# Shaping a minibinder against a bacterial SnoaL-like protein

The binder covers a mixed surface of helix, strand and loop on its target, a bacterial SnoaL-like domain-containing protein.

Target sequence: MSTPNLDIARRFVQAVERGATAEALRPFFDPALSHHEYPNRLFPKGVKRDVQAMLESSEKGQKVLSSQRYEIRGAVASGDEVALEIDWTGTLSVPLGTLKPGDTLHAMIGQFFTFRDGRIVSLRNYDCYDPF

Starting sequence of the 91-residue minibinder: MILNKEESDKEWKRLQKEYLRLKNKIMKGIKKEEFNEKDLEKLLELKKEGEEFIKKTKDEDLKMFVRAAILGIDEAKKEFEKGIKEAKRRQ

Computed backbone of the complex, before any changes:
Amino acid sequence: MSTPNLDIARRFVQAVERGATAEALRPFFDPALSHHEYPNRLFPKGVKRDVQAMLESSEKGQKVLSSQRYEIRGAVASGDEVALEIDWTGTLSVPLGTLKPGDTLHAMIGQFFTFRDGRIVSLRNYDCYDPF
Amino acid sequence: MILNKEESDKEWKRLQKEYLRLKNKIMKGIKKEEFNEKDLEKLLELKKEGEEFIKKTKDEDLKMFVRAAILGIDEAKKEFEKGIKEAKRRQ
Repeated sequence: MSTPNLDIARRFVQAVERGATAEALRPFFDPALSHHEYPNRLFPKGVKRDVQAMLESSEKGQKVLSSQRYEIRGAVASGDEVALEIDWTGTLSVPLGTLKPGDTLHAMIGQFFTFRDGRIVSLRNYDCYDPF
Repeated sequence: MILNKEESDKEWKRLQKEYLRLKNKIMKGIKKEEFNEKDLEKLLELKKEGEEFIKKTKDEDLKMFVRAAILGIDEAKKEFEKGIKEAKRRQ
């Protein structure tokens, strides 16, 4: 049986996959949102974002990707917590490192949500990008 | 000296535009066996400007984009040098 927070997490992922940015994503977030992307190939020291930085980052992402795919491979929900295992692929519209437009970037993602009043108040990402 | 948000966005847009233009020009030249060393010099200078930008901005997303561009510049240099060697072997 799915929980309300798990349903919200799925809708969030689907919105991002469909290219939602900024204002379309804002309703998902608690105003006190803390996002932490742990160290990975794109951000060797990791990055922390608040709501404004998340919205700006979503717009930047849409400028470099022509499409994204989020395949949820596993989900666990308990209370205010949701964890998703995601098989992610992004198709580039611009060069990135040695990748060319039309090439794909792939990552296995662990995404952890803490909800407050049906909104994401904490989001943590473990983004295991393939070498590129 | 640290750039504010507006200064960071403006400088990043300038760097990105120049990077795309120069890289595309150089890569097209390599396919035609036209090796413009002055264009490569400009791209390598842009790499240095990118490295300085990374030191001056607080915007982690922009740093990531510029780090990726630097990797692309390094690859373009390698392709340029490889292309010259291949053209000489066919002479």

On the target, the helical part of this surface presents Glu56, Ser57, Lys60 and Val64, and a strand adds Val47 and Arg49. Loops supply a largely nonpolar region that includes Leu42, Phe43, Pro95 through Thr98, and Phe132. The binder faces the site mainly with helix 3, supported by helix 1.

All structures and binding effects described here come from computation, not measurement. Each round modifies the current lead, meaning the best design so far.

## Round 1: A68L

Scoring A68L suggests better predicted binding. In binder helix 3, Ala68 touches target Leu96 and shares a backbone hydrogen bond with Gly97. Leucine loses that bond but reaches target Phe132 as well as Leu96, so it probably fills the nonpolar space better. The substitution is kept.

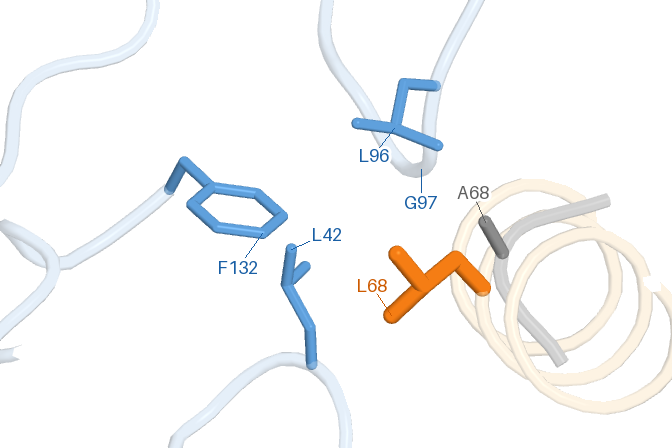
A68L beside target Leu42, Leu96, Gly97 and Phe132, with the old side chain gray, the new one orange and target residues blue. These views use one predicted model apiece and draw its polar contacts as dashes; the text follows the consensus of the predictions, so the two can differ.

## Round 2: M64E

The binder receives M64E, and the predicted outcome is a steep decline. Met64, in helix 3, rests against target Leu42 and Phe43. With glutamate, the complex cannot be modelled reliably, plausibly because burying a charge against these hydrophobic residues is costly. Met64 stays.

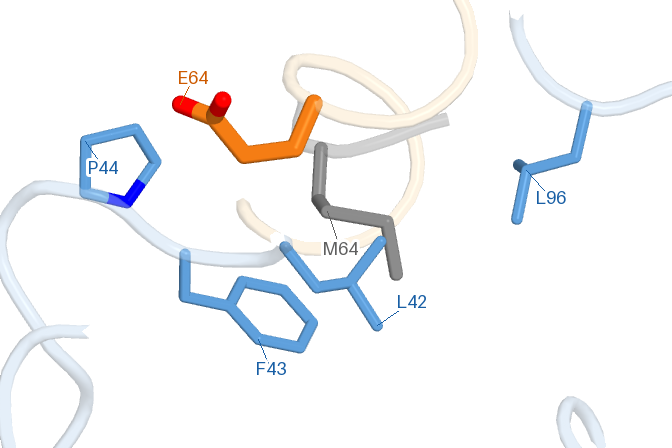
M64E with target Leu42, Phe43, Pro44 and Leu96.

## Round 3: R67K and L68G

Predicted binding by the R67K and L68G variant falls far behind that of the current lead. Binder Arg67 normally hydrogen-bonds to the backbone of target Leu42, while Leu68 meets target Leu96 and Phe132. The variant has no dependable placement, and this round cannot apportion the blame. Both substitutions are dropped.

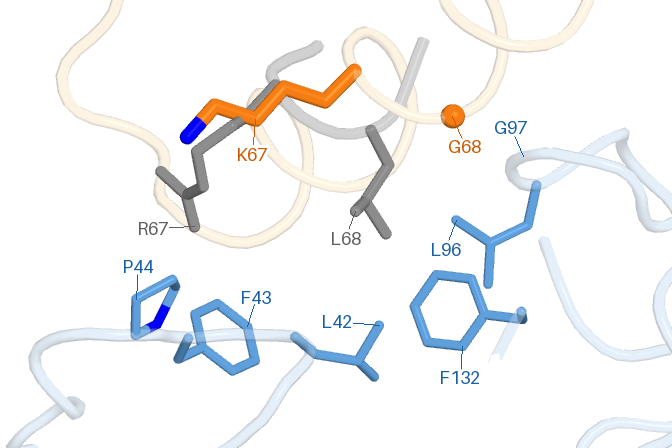
R67K and L68G near target Leu42, Leu96 and Phe132.

## Round 4: F65H

Modelling F65H suggests poorer binding. Phe65, in binder helix 3, lies against target Lys60, Val64 and Leu96, whereas histidine retains only Val64. Binder Asp61 and Leu62 also lose packing against the target helix. The more polar ring may suit this spot less well, and Phe65 remains.

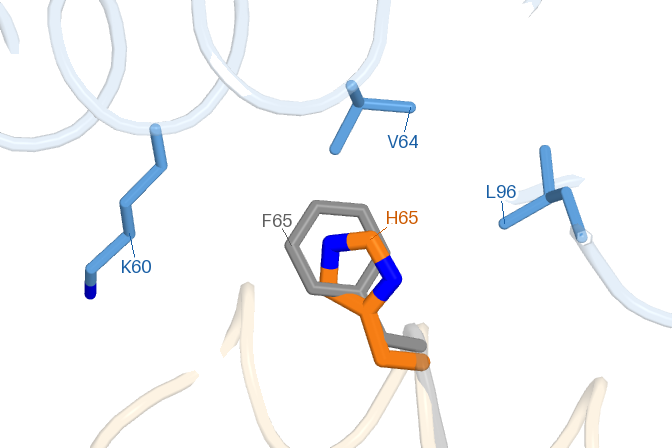
F65H with target Lys60, Val64 and Leu96.

## Round 5: L71W

The substitution L71W is made, and predicted binding improves. Leu71, in binder helix 3, has no consistent partner, but tryptophan reaches target Gly97, Thr98 and Phe132. Its broad ring seems to span a gap that leucine cannot. Binder Leu20 and Leu68 also gain contact with target Pro101 and Leu42, respectively. This variant becomes the current lead.

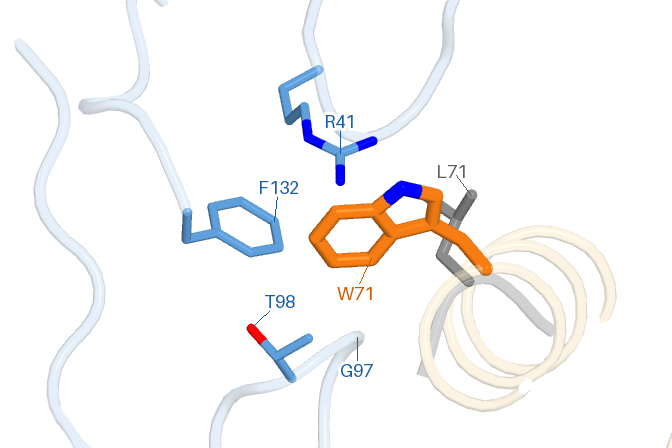
L71W with target Arg41, Gly97, Thr98 and Phe132.

## Round 6: W12D

Computed binding by the W12D variant trails that of the current lead. Trp12, in binder helix 1, leans on target Val64, while aspartate finds no lasting partner. Despite small gains along helix 3, binder Tyr19, Leu20 and Leu68 lose packing against the target loops, which may contribute to the decline. The substitution is set aside.

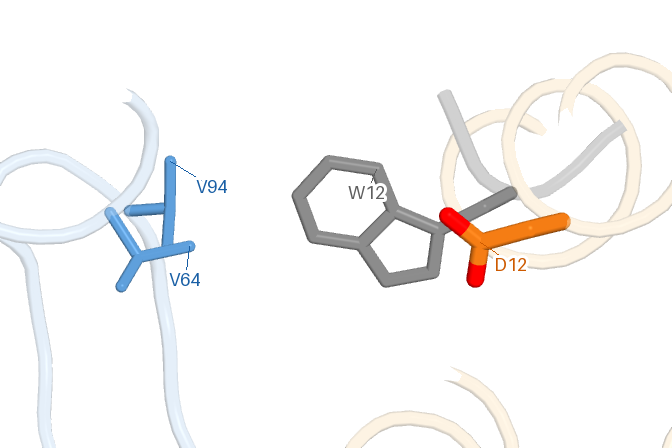
W12D with target Val64 and Val94.

## Round 7: L68G

Scoring L68G points to much poorer predicted binding. Binder Leu68 now nestles against target Leu42, Leu96 and Phe132, and with glycine no convincing complex emerges. Glycine removes the side chain and may also loosen the helix. The order of leucine, then alanine, then glycine suggests that nonpolar bulk matters here. Leu68 stays.

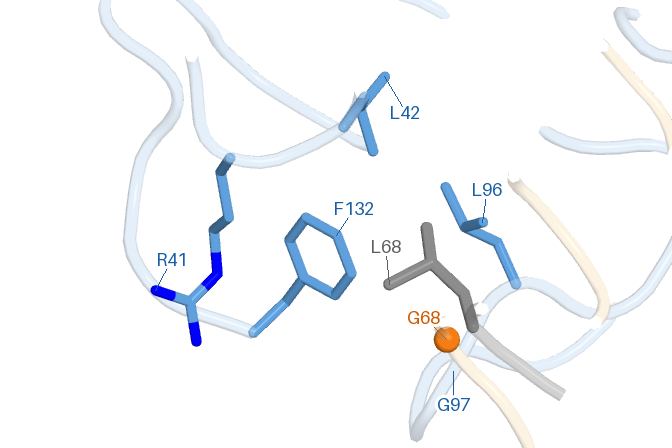
L68G near target Leu42, Leu96 and Phe132.

## Round 8: L62D and F65L

Helix 3 receives L62D and F65L together, and the predicted outcome is an improvement. Binder Leu62 merely touches target Lys60, whereas aspartate forms a salt bridge with it. Binder Leu65 keeps contact with target Val64 but gives up Leu96.

In helix 1, Trp12 gains contact with target Lys60, and Asp9 pairs with target Lys63, although binder Lys13 brings a like charge near that lysine. Charge pairing may explain the gain, but neither substitution is tested alone. Both are carried forward.

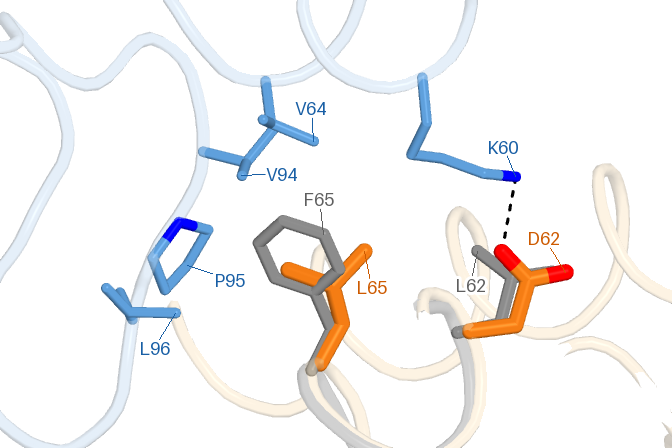
L62D and F65L near target Lys60, Val64 and Leu96.

## Round 9: W12D

Predicted binding by the W12D variant now surpasses that of the current lead. Binder Trp12 gives up packing against target Lys60, Val64 and Val94, and the aspartate forms a salt bridge with Lys60. Both the attraction and the repulsion at target Lys63 disappear, as does a bridge from binder Lys5 to target Glu59.

Compare round 6: the same substitution has the opposite effect, perhaps because the changes at binder positions 62 and 65 bring target Lys60 within reach. Asp12 is kept.

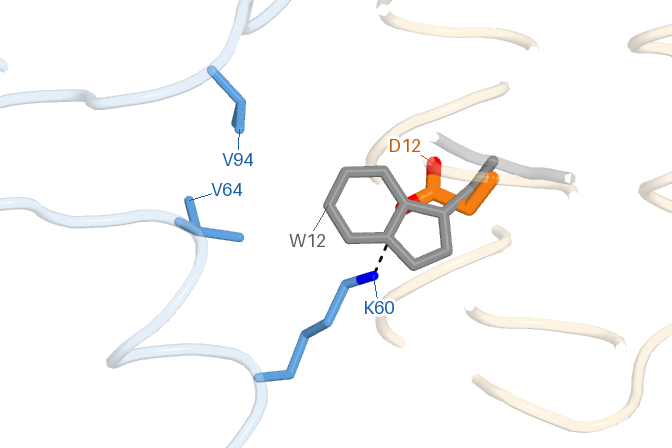
W12D with target Lys60, Val64 and Val94.

## Round 10: D12N and L20M

Modelling D12N with L20M suggests poorer binding. In binder helix 1, neutral Asn12 loses the salt bridge to target Lys60, while Met20 touches target Pro95 and Pro101 just as leucine does. The lost charge is the likelier cause, though the effects are not separated. Neither substitution is retained.

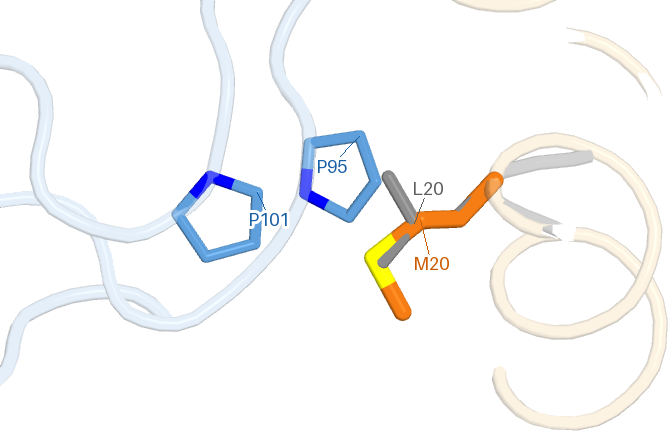
L20M with target Pro95 and Pro101.

## Round 11: D62S

The binder receives D62S, and predicted binding is about unchanged. Serine replaces the salt bridge to target Lys60 with a hydrogen bond. A small polar group appears sufficient here, perhaps because binder Asp12 already offers that lysine a negative charge. The current lead keeps Asp62.

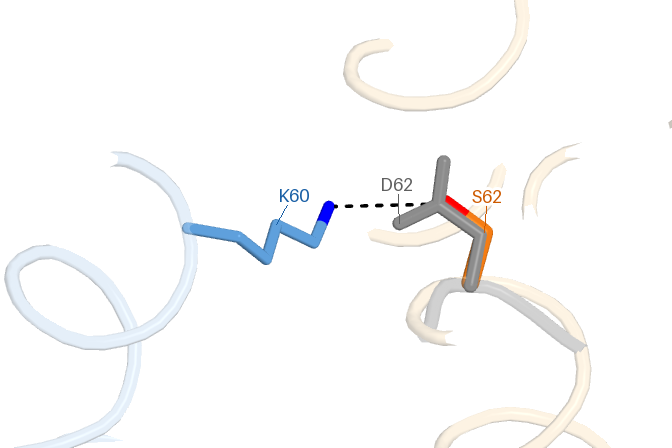
D62S with target Lys60.

## Round 12: L65D

Computed binding by the L65D variant lags far behind that of the current lead. Binder Leu65 only grazes target Lys60, Val64, Pro95 and Leu96, yet aspartate leaves the binder without a reliable position. These mostly nonpolar surroundings probably disfavor a charge, even with a lysine nearby. Leu65 stays.

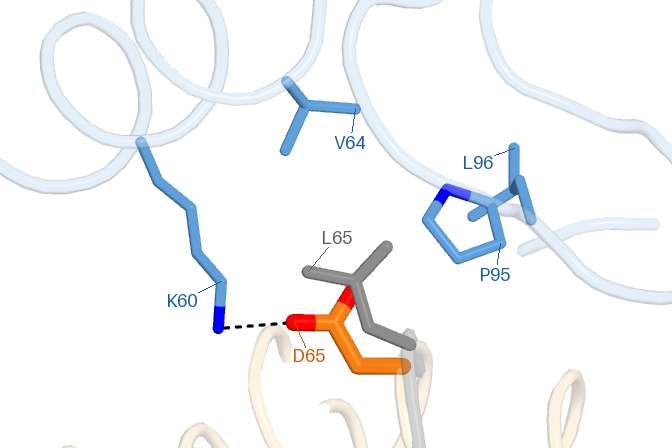
L65D with target Lys60, Val64, Pro95 and Leu96.

## Round 13: D12A and D61S

Scoring D12A with D61S suggests much weaker predicted binding. Binder Ala12 cannot bridge to target Lys60. In helix 3, Asp61 has a salt bridge to target Arg49 and a hydrogen bond to Ser57, which serine trades for simple contact with Lys60. Losing these polar links probably explains the drop, though each substitution's share is unknown. Both aspartates remain.

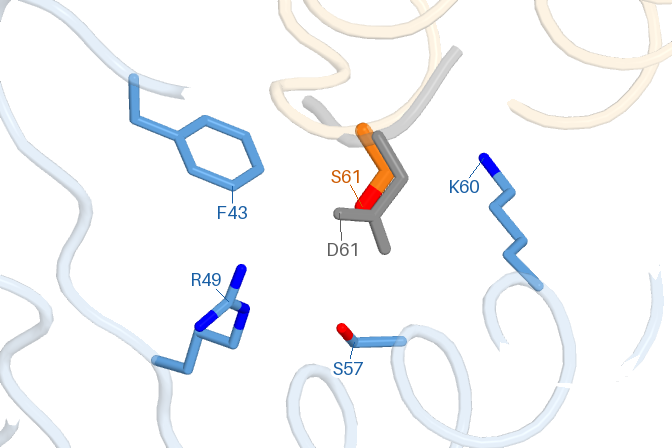
D61S with target Phe43, Arg49, Ser57 and Lys60.

## Round 14: W71I

The substitution W71I is made, and predicted binding declines. Binder Trp71 covers target Gly97 and Thr98, while isoleucine makes no sustained contact, although binder Leu68 regains target Phe132. Like leucine before it, isoleucine seems too short to reach the loop. Trp71 is retained.

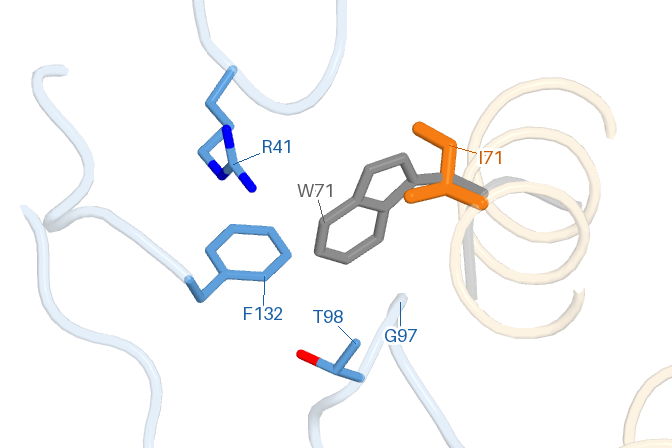
W71I with target Arg41, Gly97, Thr98 and Phe132.

## Round 15: D62Y

Predicted binding by the D62Y variant falls far short of that of the current lead. Tyrosine removes the charge that pairs binder Asp62 with target Lys60, and no trustworthy arrangement results. Since neutral serine is tolerated, the bulky ring is a likelier culprit than the missing charge. Asp62 stays.

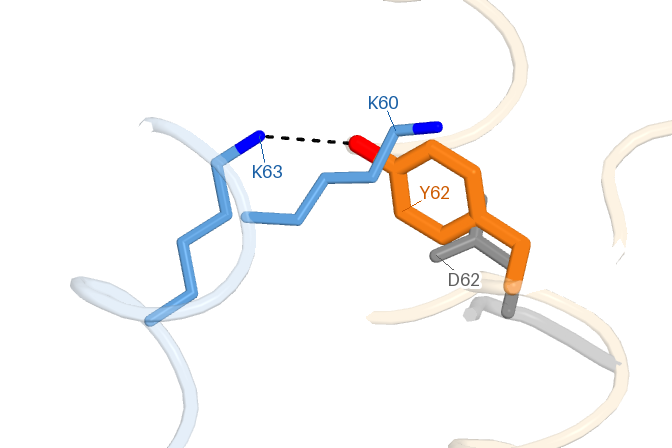
D62Y with target Lys60 and Lys63.

## Round 16: Y19S

Modelling Y19S suggests far poorer binding. Tyr19, in binder helix 1, lies against target Pro95 and hydrogen-bonds to the backbone of Gly97. Serine does neither, presumably because it lacks the ring and the reach, and binder Leu20 also loses target Pro101. Tyr19 is kept.

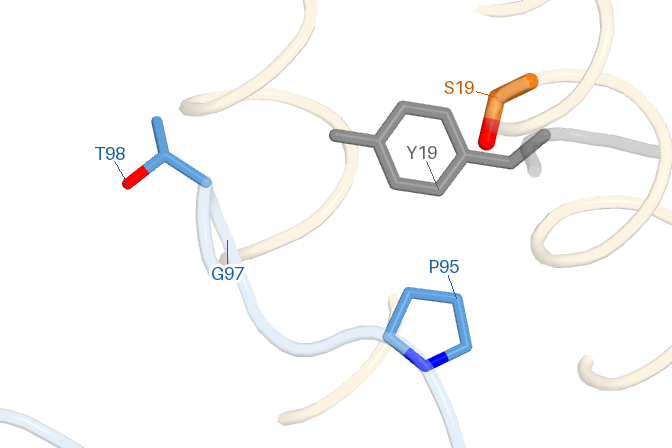
Y19S with target Pro95, Gly97 and Thr98.

## What this target wants from a binder

The best design is the lead from round 9, carrying W12D, L62D, F65L, A68L and L71W. It is predicted to bind far better than the starting design, and its interface is modelled with confidence.

Final sequence: MILNKEESDKEDKRLQKEYLRLKNKIMKGIKKEEFNEKDLEKLLELKKEGEEFIKKTKDEDDKMLVRLAIWGIDEAKKEFEKGIKEAKRRQ

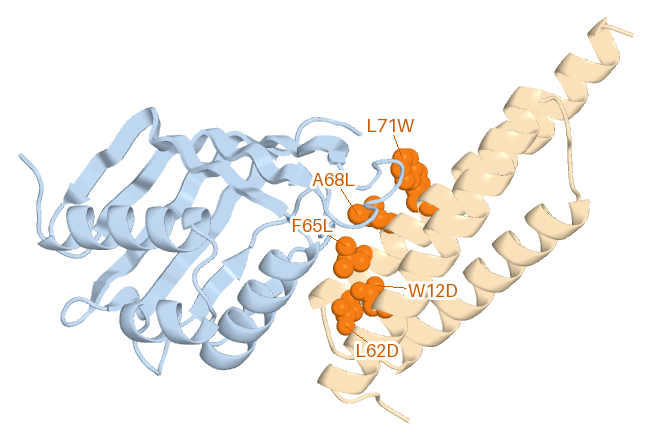
The final complex, with the target pale blue, the binder pale orange and side chains that differ from the start as orange spheres.

Against the target's nonpolar loops, the predictions favor hydrophobic side chains on binder helix 3: methionine at 64 for target Leu42 and Phe43, and leucine at 68 for target Leu96. Binder position 65 also fares best when nonpolar. Along target Pro95 to Thr98, they favor aromatic residues with reach, namely binder Tyr19 and Trp71.

Facing the target's positive charges, the predictions favor aspartate at binder position 61 for Arg49, and at 12 and 62 for Lys60. Serine serves about as well at 62. Asp12 helps only in the design that already carries Asp62 and Leu65, and the case for Asp61 rests on its contacts and a paired substitution.

The predictions argue against acidic residues at binder positions 64 and 65, histidine at 65, glycine at 68, a bulky ring at 62, and shorter side chains at 19 and 71.